The target is a bacterial protein annotated as an acyl carrier protein, or possibly one domain of it. The site is a mostly helical surface where a patch of phenylalanines lies among charged side chains.

Target sequence: MRSRAKVIGSLERVYREAFEKAAESGDQARMDRLDFGFQRDQVLLEALLDVRECLVGLRRDEAPDEPSLLDKAMAIRNLTRLRPR

The binder is an antibody Fv, which starts as: VH: EVQLVQSGAEVKKPGSSVKVSCKASGGTFSDFVFSWVRQAPGQGLEWMGGINLVTDYTNYAQKFQGRVTITADESTSTAYMELSSLRSEDTAVYYCARFDYPGYDPPIWGQGTLVTVSS VL: NFMLTQPHSVSESPGKTVTISCTRSSGSIANYNVYWYQQRPGSAPTTVIYRDDERPSGVPDRFSGSIDSSSNSASLTISGLKTEDEADYYCQSAILFILLFVFGGGTKLTVL

Predicted complex (target, then binder):
Amino acid sequence: MRSRAKVIGSLERVYREAFEKAAESGDQARMDRLDFGFQRDQVLLEALLDVRECLVGLRRDEAPDEPSLLDKAMAIRNLTRLRPR
Amino acid sequence: EVQLVQSGAEVKKPGSSVKVSCKASGGTFSDFVFSWVRQAPGQGLEWMGGINLVTDYTNYAQKFQGRVTITADESTSTAYMELSSLRSEDTAVYYCARFDYPGYDPPIWGQGTLVTVSS
Amino acid sequence: NFMLTQPHSVSESPGKTVTISCTRSSGSIANYNVYWYQQRPGSAPTTVIYRDDERPSGVPDRFSGSIDSSSNSASLTISGLKTEDEADYYCQSAILFILLFVFGGGTKLTVL
């Protein structure tokens, strides 16, 4: 499995190329859409990565003192704080 | 506990270059962004540039483009900032700061490096 | 490119509450992490708020951060002011995926 940082870095590379082109042409509306799109995609991707982490933790829950799925699901809630309030 | 330790103070002549180091202790070095920020006497914090070690991407503030080079050596866990063509207005304290990528943990700051440019 | 605008100075009495604003000129402030740094004279900055409203370990809970999307601004609020809170405070934001960091001009907090 690729690390969380590497997966998010791949998303960043896609958006950075498009954003820099929009900036060169002064297309503020496209820059705003790309900025929003990156934020949305990052939230979705981080949620999936947290689910992946919980699934790995479930295989380890056969050992004593491992975090429960509920404990890991509680940690996932913090990702929704990336949305405007 | 992770610390950033910067190289010592330097006195430089106009027209020369300076290379400041920032050694990180503890943790994984490659999952971070290293940022360089300077502060002239009595002034605010001014971003110079940074390096993202996850994506191998480096960017600089427009003001410093062409004079600043930011690099890293993963084998020694050390980030570097080199500023060329020094002038008296480059007299400042130079800070490194380490940012978690993509930003889950608080950034940490180095102690600062005073660079004095005088004739 | 965007700018972050802070008041040049604020002052308040010990035990009271102060709020330092940080207004972003373009792009939504809510889209990226906002950081707040404290700098005492002669010292390196230290992080007091990250991820808009999170406190690093060891930072008192009287420090809080918030975002106001309608005014496109962030705020640092310090309640129960102490004389040791007298410092310069900087906000910082970014467009992370192009590795562009921007600092506010800083705010001198005086505790009278």

Antibody residues carry H: or L: for the heavy or light chain and are numbered sequentially along each, while target residues have no prefix. All structures and binding effects here are computed rather than measured, and may be mistaken. Each mutant is made from the best design so far, called the parent.

The first mutant combines H:Y57I and L:F97S. In CDR-H2, H:Y57 lies against R16 and hydrogen-bonds to E20. In CDR-L3, L:F97 touches E12, Y15, R16, F19, D35 and F38, with a backbone hydrogen bond to R16. Predicted affinity falls sharply, and the antibody cannot be placed reliably on the target. Removing two aromatic rings may cost too much packing, though their effects cannot be separated.

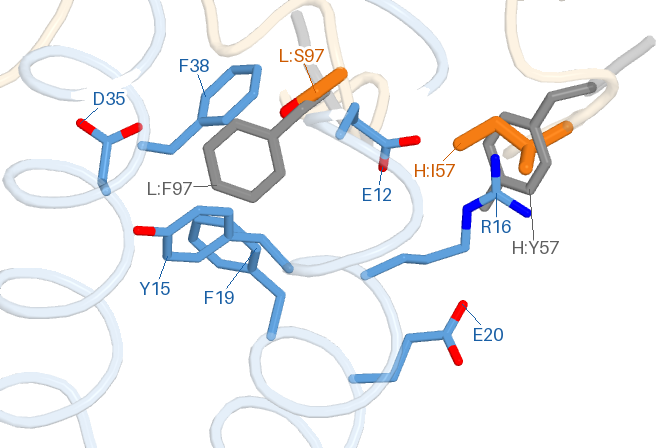
L:F97S and H:Y57I near R16, F19, E20 and F38, with old side chains gray, new ones orange and target residues blue. The close-ups each come from a single predicted structure, whose polar contacts are dashed; the text counts only contacts that most of the models share.

Next, L:F97P replaces the same phenylalanine, alongside L:N31Y in CDR-L1, where the asparagine touches Q39 and makes a backbone hydrogen bond to it. This mutant ranks higher and becomes the parent. L:Y31 loses that bond but covers D35, F36 and Q39, while L:P97 keeps F19, F38 and the bond to R16. Elsewhere, H:T55 gains hydrogen bonds to E12 and R16, and L:Y32 reaches F38. A stiffer CDR-L3 and broader CDR-L1 packing could both contribute.

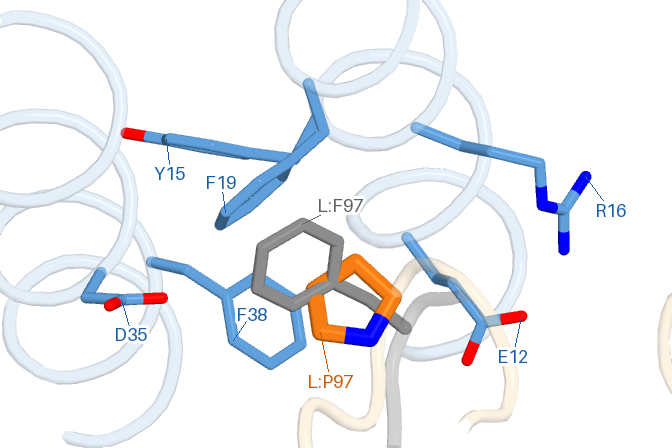
L:F97P beside R16, F19 and F38.

H:T55D puts a negative charge in CDR-H2, where threonine rests on G9 and R13 and hydrogen-bonds to E12, R16 and, through the backbone, R13. The mutant ranks far lower, with no dependable pose. Aspartate might seem suited to the arginines, but nearby E12 may repel it.

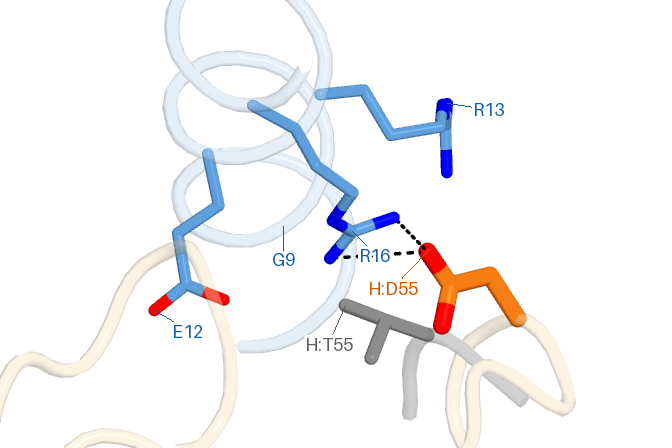
H:T55D among G9, E12, R13 and R16.

H:Y101S in CDR-H3 comes with L:D53T in CDR-L2. The tyrosine lies along A5, I8, G9 and E12, hydrogen-bonding to the last, and the aspartate forms a salt bridge with R83. Predicted affinity falls. Serine keeps the hydrogen bond but none of the packing, the salt bridge disappears, and H:T55 loses its bond to E12. Either mutation could be responsible.

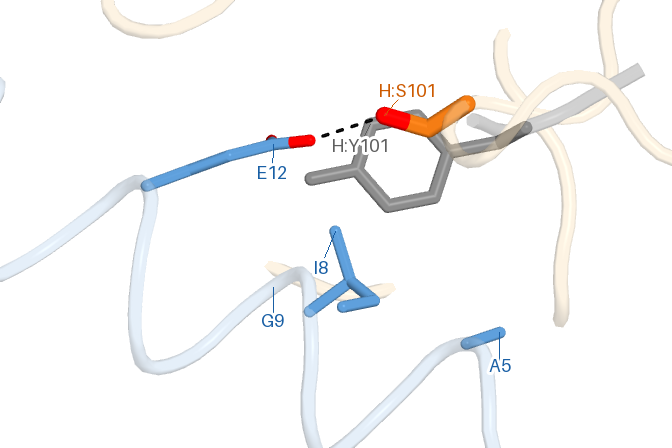
H:Y101S alongside A5, I8, G9 and E12.

Also in CDR-H3, H:Y104I replaces a tyrosine that touches R4 and E46 and hydrogen-bonds to the glutamate. The result ranks far below the parent. Isoleucine only grazes R4 and loses E46, probably because it is shorter and has no hydroxyl.

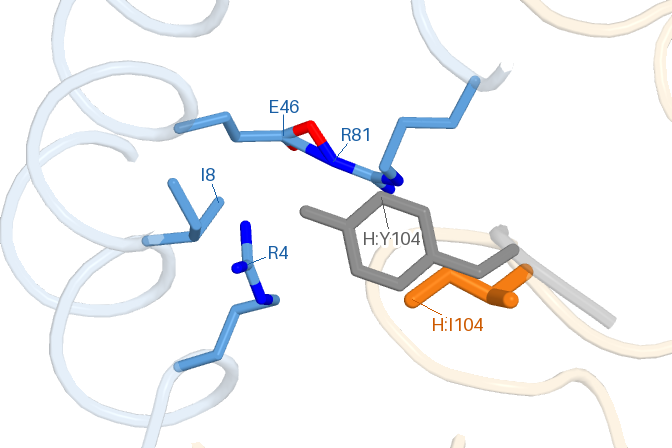
H:Y104I with R4, I8, E46 and R81.

L:L96V and L:I98T trim CDR-L3 residues that contact F38 and F19, respectively. Predicted affinity is about unchanged, and the parent stays. Both smaller side chains keep their partners, which may explain the tolerance, although H:T55 loses its bond to E12.

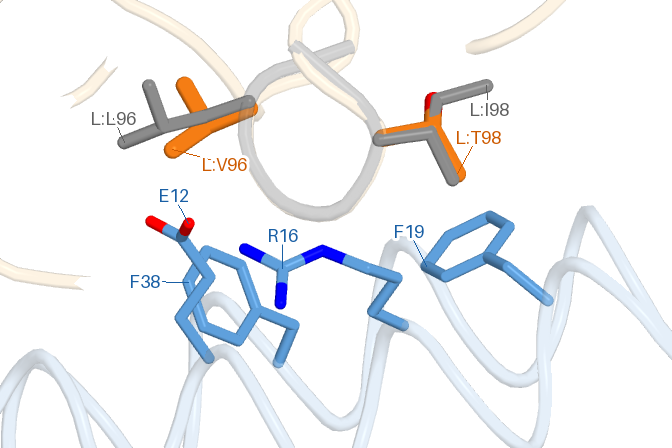
L:L96V and L:I98T near R16, F19 and F38.

L:A30E changes a CDR-L1 alanine that has no lasting contact with the target. Predicted affinity falls steeply, and no reliable pose emerges. The contacts do not explain why.

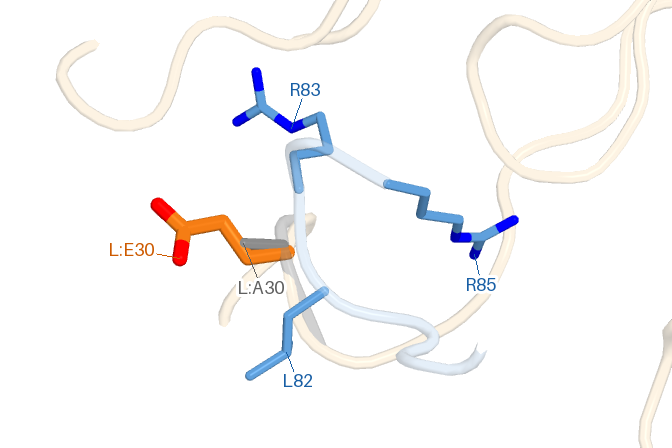
L:A30E with L82, R83 and R85.

H:D31I replaces a CDR-H1 aspartate touching A5, while L:I95V shortens a CDR-L3 isoleucine touching F19. Together they rank much lower, leaving the binding geometry uncertain. The lost charge or reduced hydrophobic bulk could be to blame.

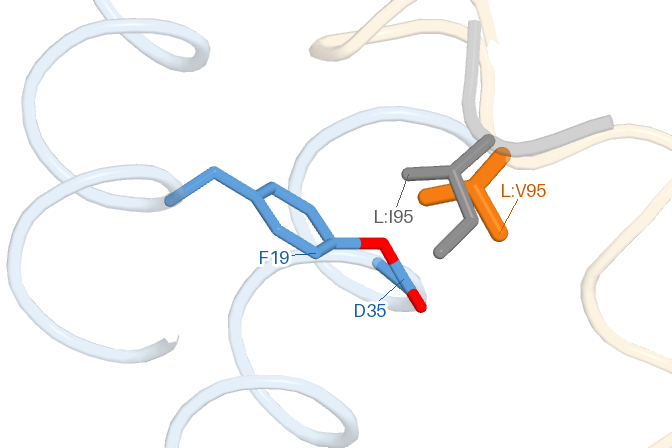
L:I95V beside F19 and D35.

The next mutant pairs H:P102F, at a CDR-H3 proline resting on I8, with L:A30G, at the alanine without a steady partner. It ranks lower. Phenylalanine keeps I8 and adds Q42 and E46, and some contacts form elsewhere, but H:V54 loses its packing on A5 and H:T55 lets go of R13. Removing a proline and adding a glycine may alter the loops enough to outweigh the gains.

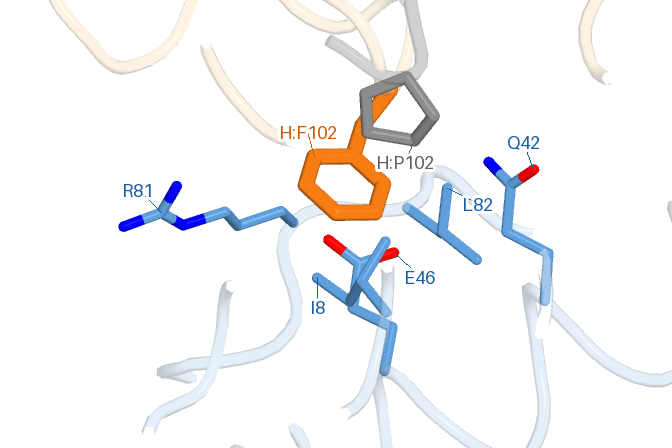
H:P102F near I8, Q42 and E46, with the parent laid onto the mutant's pose.

L:Y31M exchanges the tyrosine covering D35, F36 and Q39 for methionine. Predicted affinity rises, making this the new parent. Methionine keeps those partners, and the backbone hydrogen bond to Q39 returns. L:S26 now touches Q28 and L:I95 reaches the target's M31, although L:L96 leaves F38 and H:T55 loses its bonds to E12 and R13. A flexible side chain plausibly preserves the packing while letting the backbone settle.

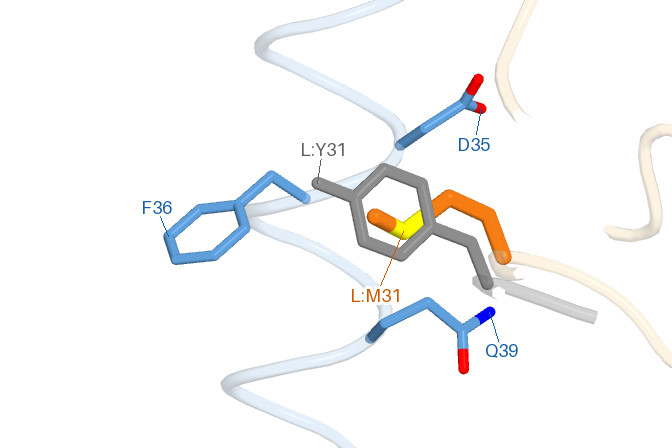
L:Y31M against D35, F36 and Q39.

L:P97F restores the original phenylalanine where proline touches F19 and F38 and makes a backbone bond to R16. This mutant ranks far lower. The ring regains its broad footprint, including E12, Y15 and D35, but H:T55 loses its bond to R16, H:D31 leaves A5 and L:S26 leaves Q28. This reversal isolates proline's advantage, which may come from shaping the loop so that both chains sit well.

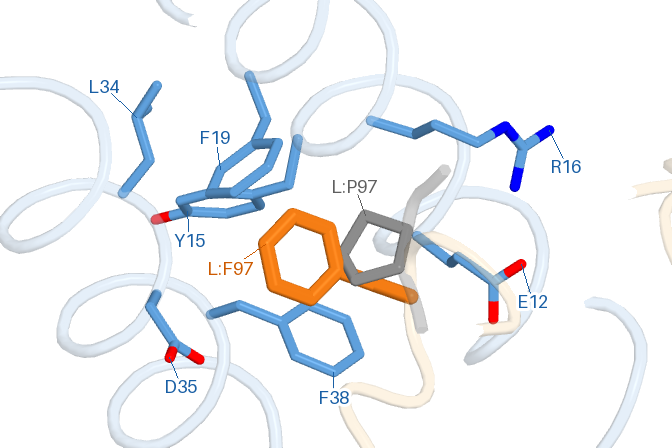
L:P97F amid E12, Y15, R16, F19, D35 and F38.

L:I98V takes one carbon from an isoleucine that now touches both F19 and E20. Predicted affinity falls a long way. Valine keeps only F19, and the contacts of L:S26 with Q28 and L:I95 with the target's M31 vanish, though L:L96 regains F38. Similarly sized threonine is tolerated alongside L:L96V in the earlier parent, so the need for isoleucine may depend on its surroundings.

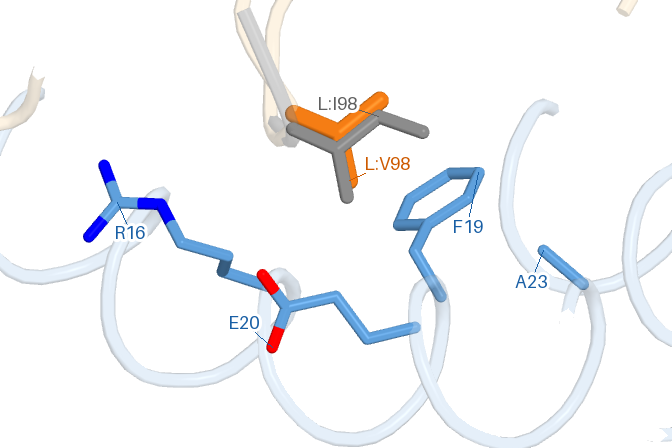
L:I98V near R16, F19, E20 and A23.

H:Y104R puts a positive charge where tyrosine spans R4 and E46. The mutant ranks much lower. Arginine makes no salt bridge with E46 and instead lies against R4, where the like charges probably repel.

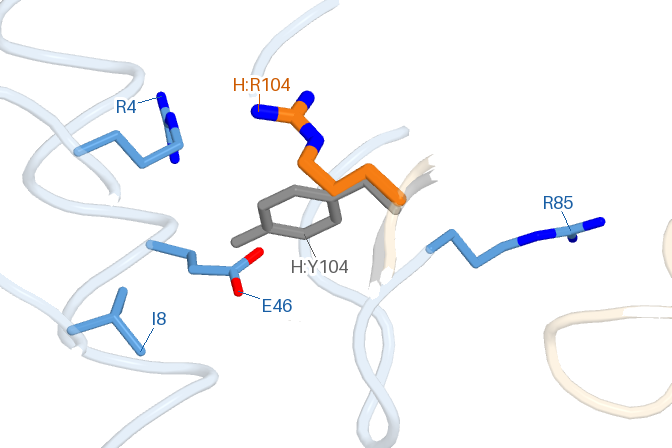
H:Y104R with R4, I8, E46 and R85.

H:Y57D replaces the tyrosine at R16 and E20, and L:P97W the proline at F19 and F38. Predicted affinity falls heavily. Aspartate forms a salt bridge with R16 but loses E20 and sits near the negative E12. Tryptophan spreads out as phenylalanine does, adding a hydrogen bond to D35, and H:T55 again loses its bond to R16. Both repulsion and the loss of proline may contribute.

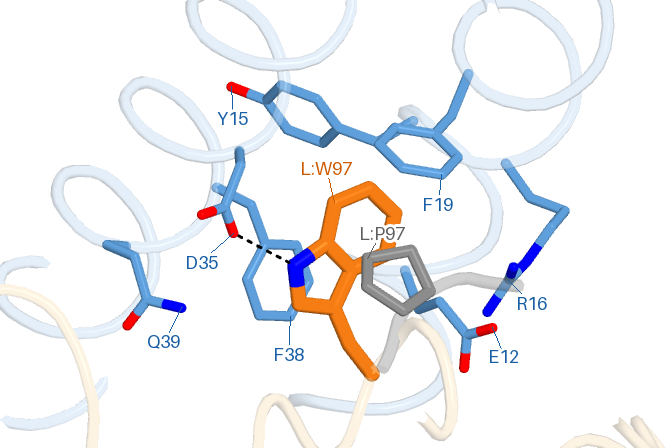
L:P97W among Y15, R16, F19, D35 and F38.

H:T55D is now paired with L:M31N. In this parent, threonine touches G9 and R13 and hydrogen-bonds to R16, while methionine covers D35, F36 and Q39. The pair ranks far lower and has no trustworthy pose. Given its effect in the earlier parent, H:T55D could be enough to explain this.

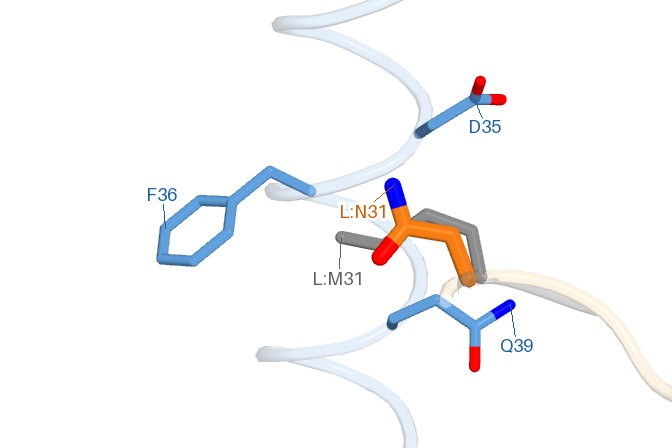
L:M31N near D35, F36 and Q39, with the mutant laid onto the parent's pose.

H:Y104W substitutes a larger aromatic ring for the tyrosine at R4 and E46. Predicted affinity falls sharply. Tryptophan makes no steady contact, and L:M31 loses its packing on D35 and Q39, suggesting that the ring fits poorly and the antibody shifts.

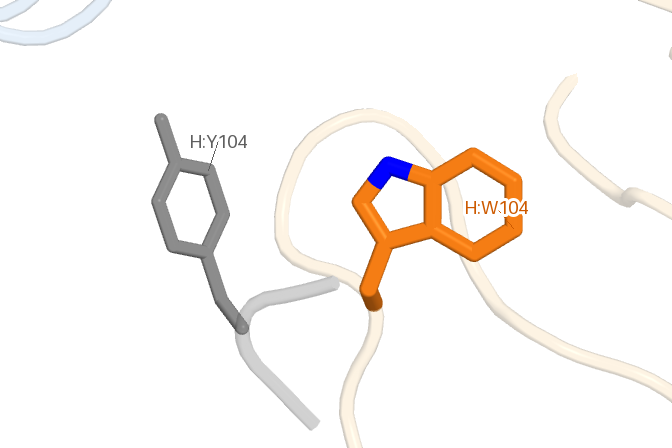
H:Y104W, with the parent laid onto the mutant's pose.

H:T55Q offers a longer, neutral side chain in place of the threonine at G9, R13 and R16. It ranks far below the parent, without a reliable pose. Since glutamine and aspartate both fare badly, charge is unlikely to be the whole story, and threonine's compact, branched shape may matter.

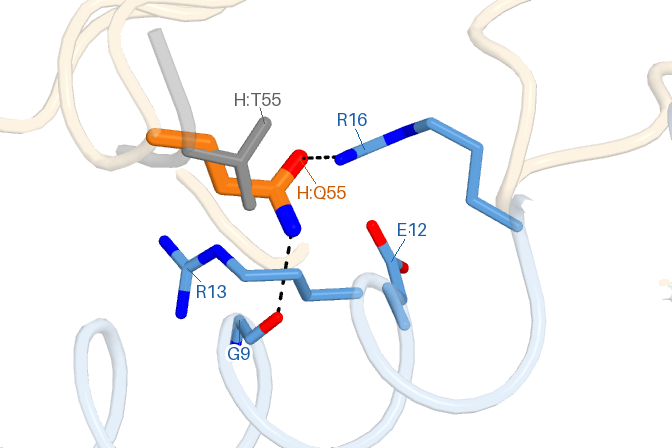
H:T55Q beside G9, E12, R13 and R16.

H:P102G removes the proline ring that rests on I8. Predicted affinity falls steeply, and the antibody's placement becomes uncertain. Glycine probably both gives up the packing and loosens CDR-H3.

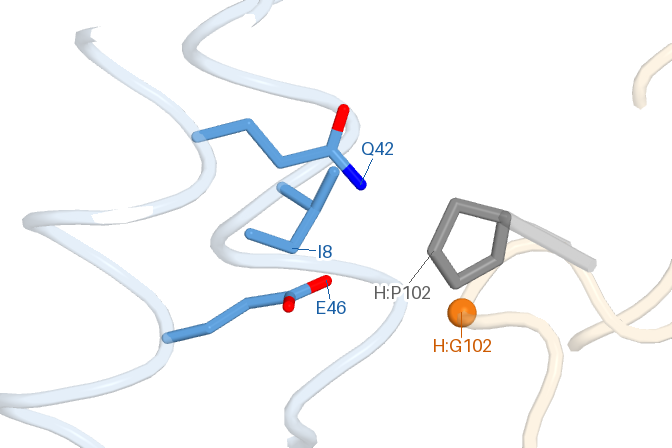
H:P102G near I8, Q42 and E46.

The best design is therefore the L:Y31M mutant, which differs from the start by L:N31M and L:F97P. It ranks far higher than the starting antibody, with moderate confidence in its predicted interface.

Final sequence: VH: EVQLVQSGAEVKKPGSSVKVSCKASGGTFSDFVFSWVRQAPGQGLEWMGGINLVTDYTNYAQKFQGRVTITADESTSTAYMELSSLRSEDTAVYYCARFDYPGYDPPIWGQGTLVTVSS VL: NFMLTQPHSVSESPGKTVTISCTRSSGSIAMYNVYWYQQRPGSAPTTVIYRDDERPSGVPDRFSGSIDSSSNSASLTISGLKTEDEADYYCQSAILPILLFVFGGGTKLTVL

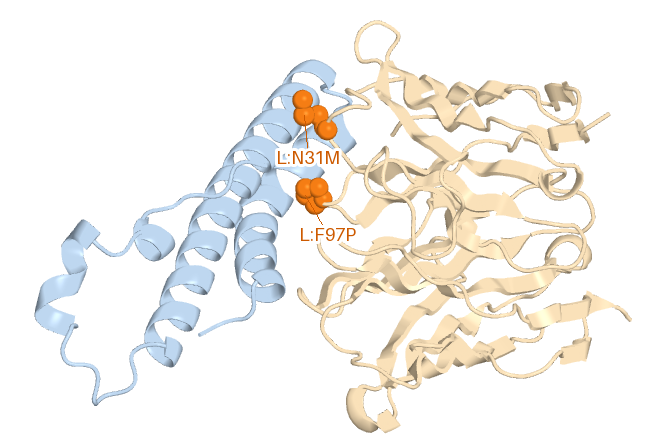
The final complex, with the target pale blue, the antibody pale orange and the side chains of L:M31 and L:P97 as orange spheres.

For this target, the predictions favor hydrophobic light-chain side chains over the phenylalanine patch: proline at L:97 against F19 and F38, flexible methionine at L:31 against D35, F36 and Q39, and, in the final setting, isoleucine at L:98 reaching F19 and E20. L:I95 and L:Y32 round out this surface.

On the heavy chain, they favor compact H:T55 beside G9, R13 and R16, rigid H:P102 on I8, and H:Y104, which both packs against R4 and hydrogen-bonds to E46. H:Y57 and H:Y101 likewise combine packing with a hydrogen bond to glutamate and look worth keeping, though neither is mutated alone.

The predictions argue against large aromatics at L:97, glutamate at L:30, and new charges where the target mixes acidic and basic residues. Above all, they favor side chains that let the rest of the interface stay seated, even when a bigger one would touch more of the target.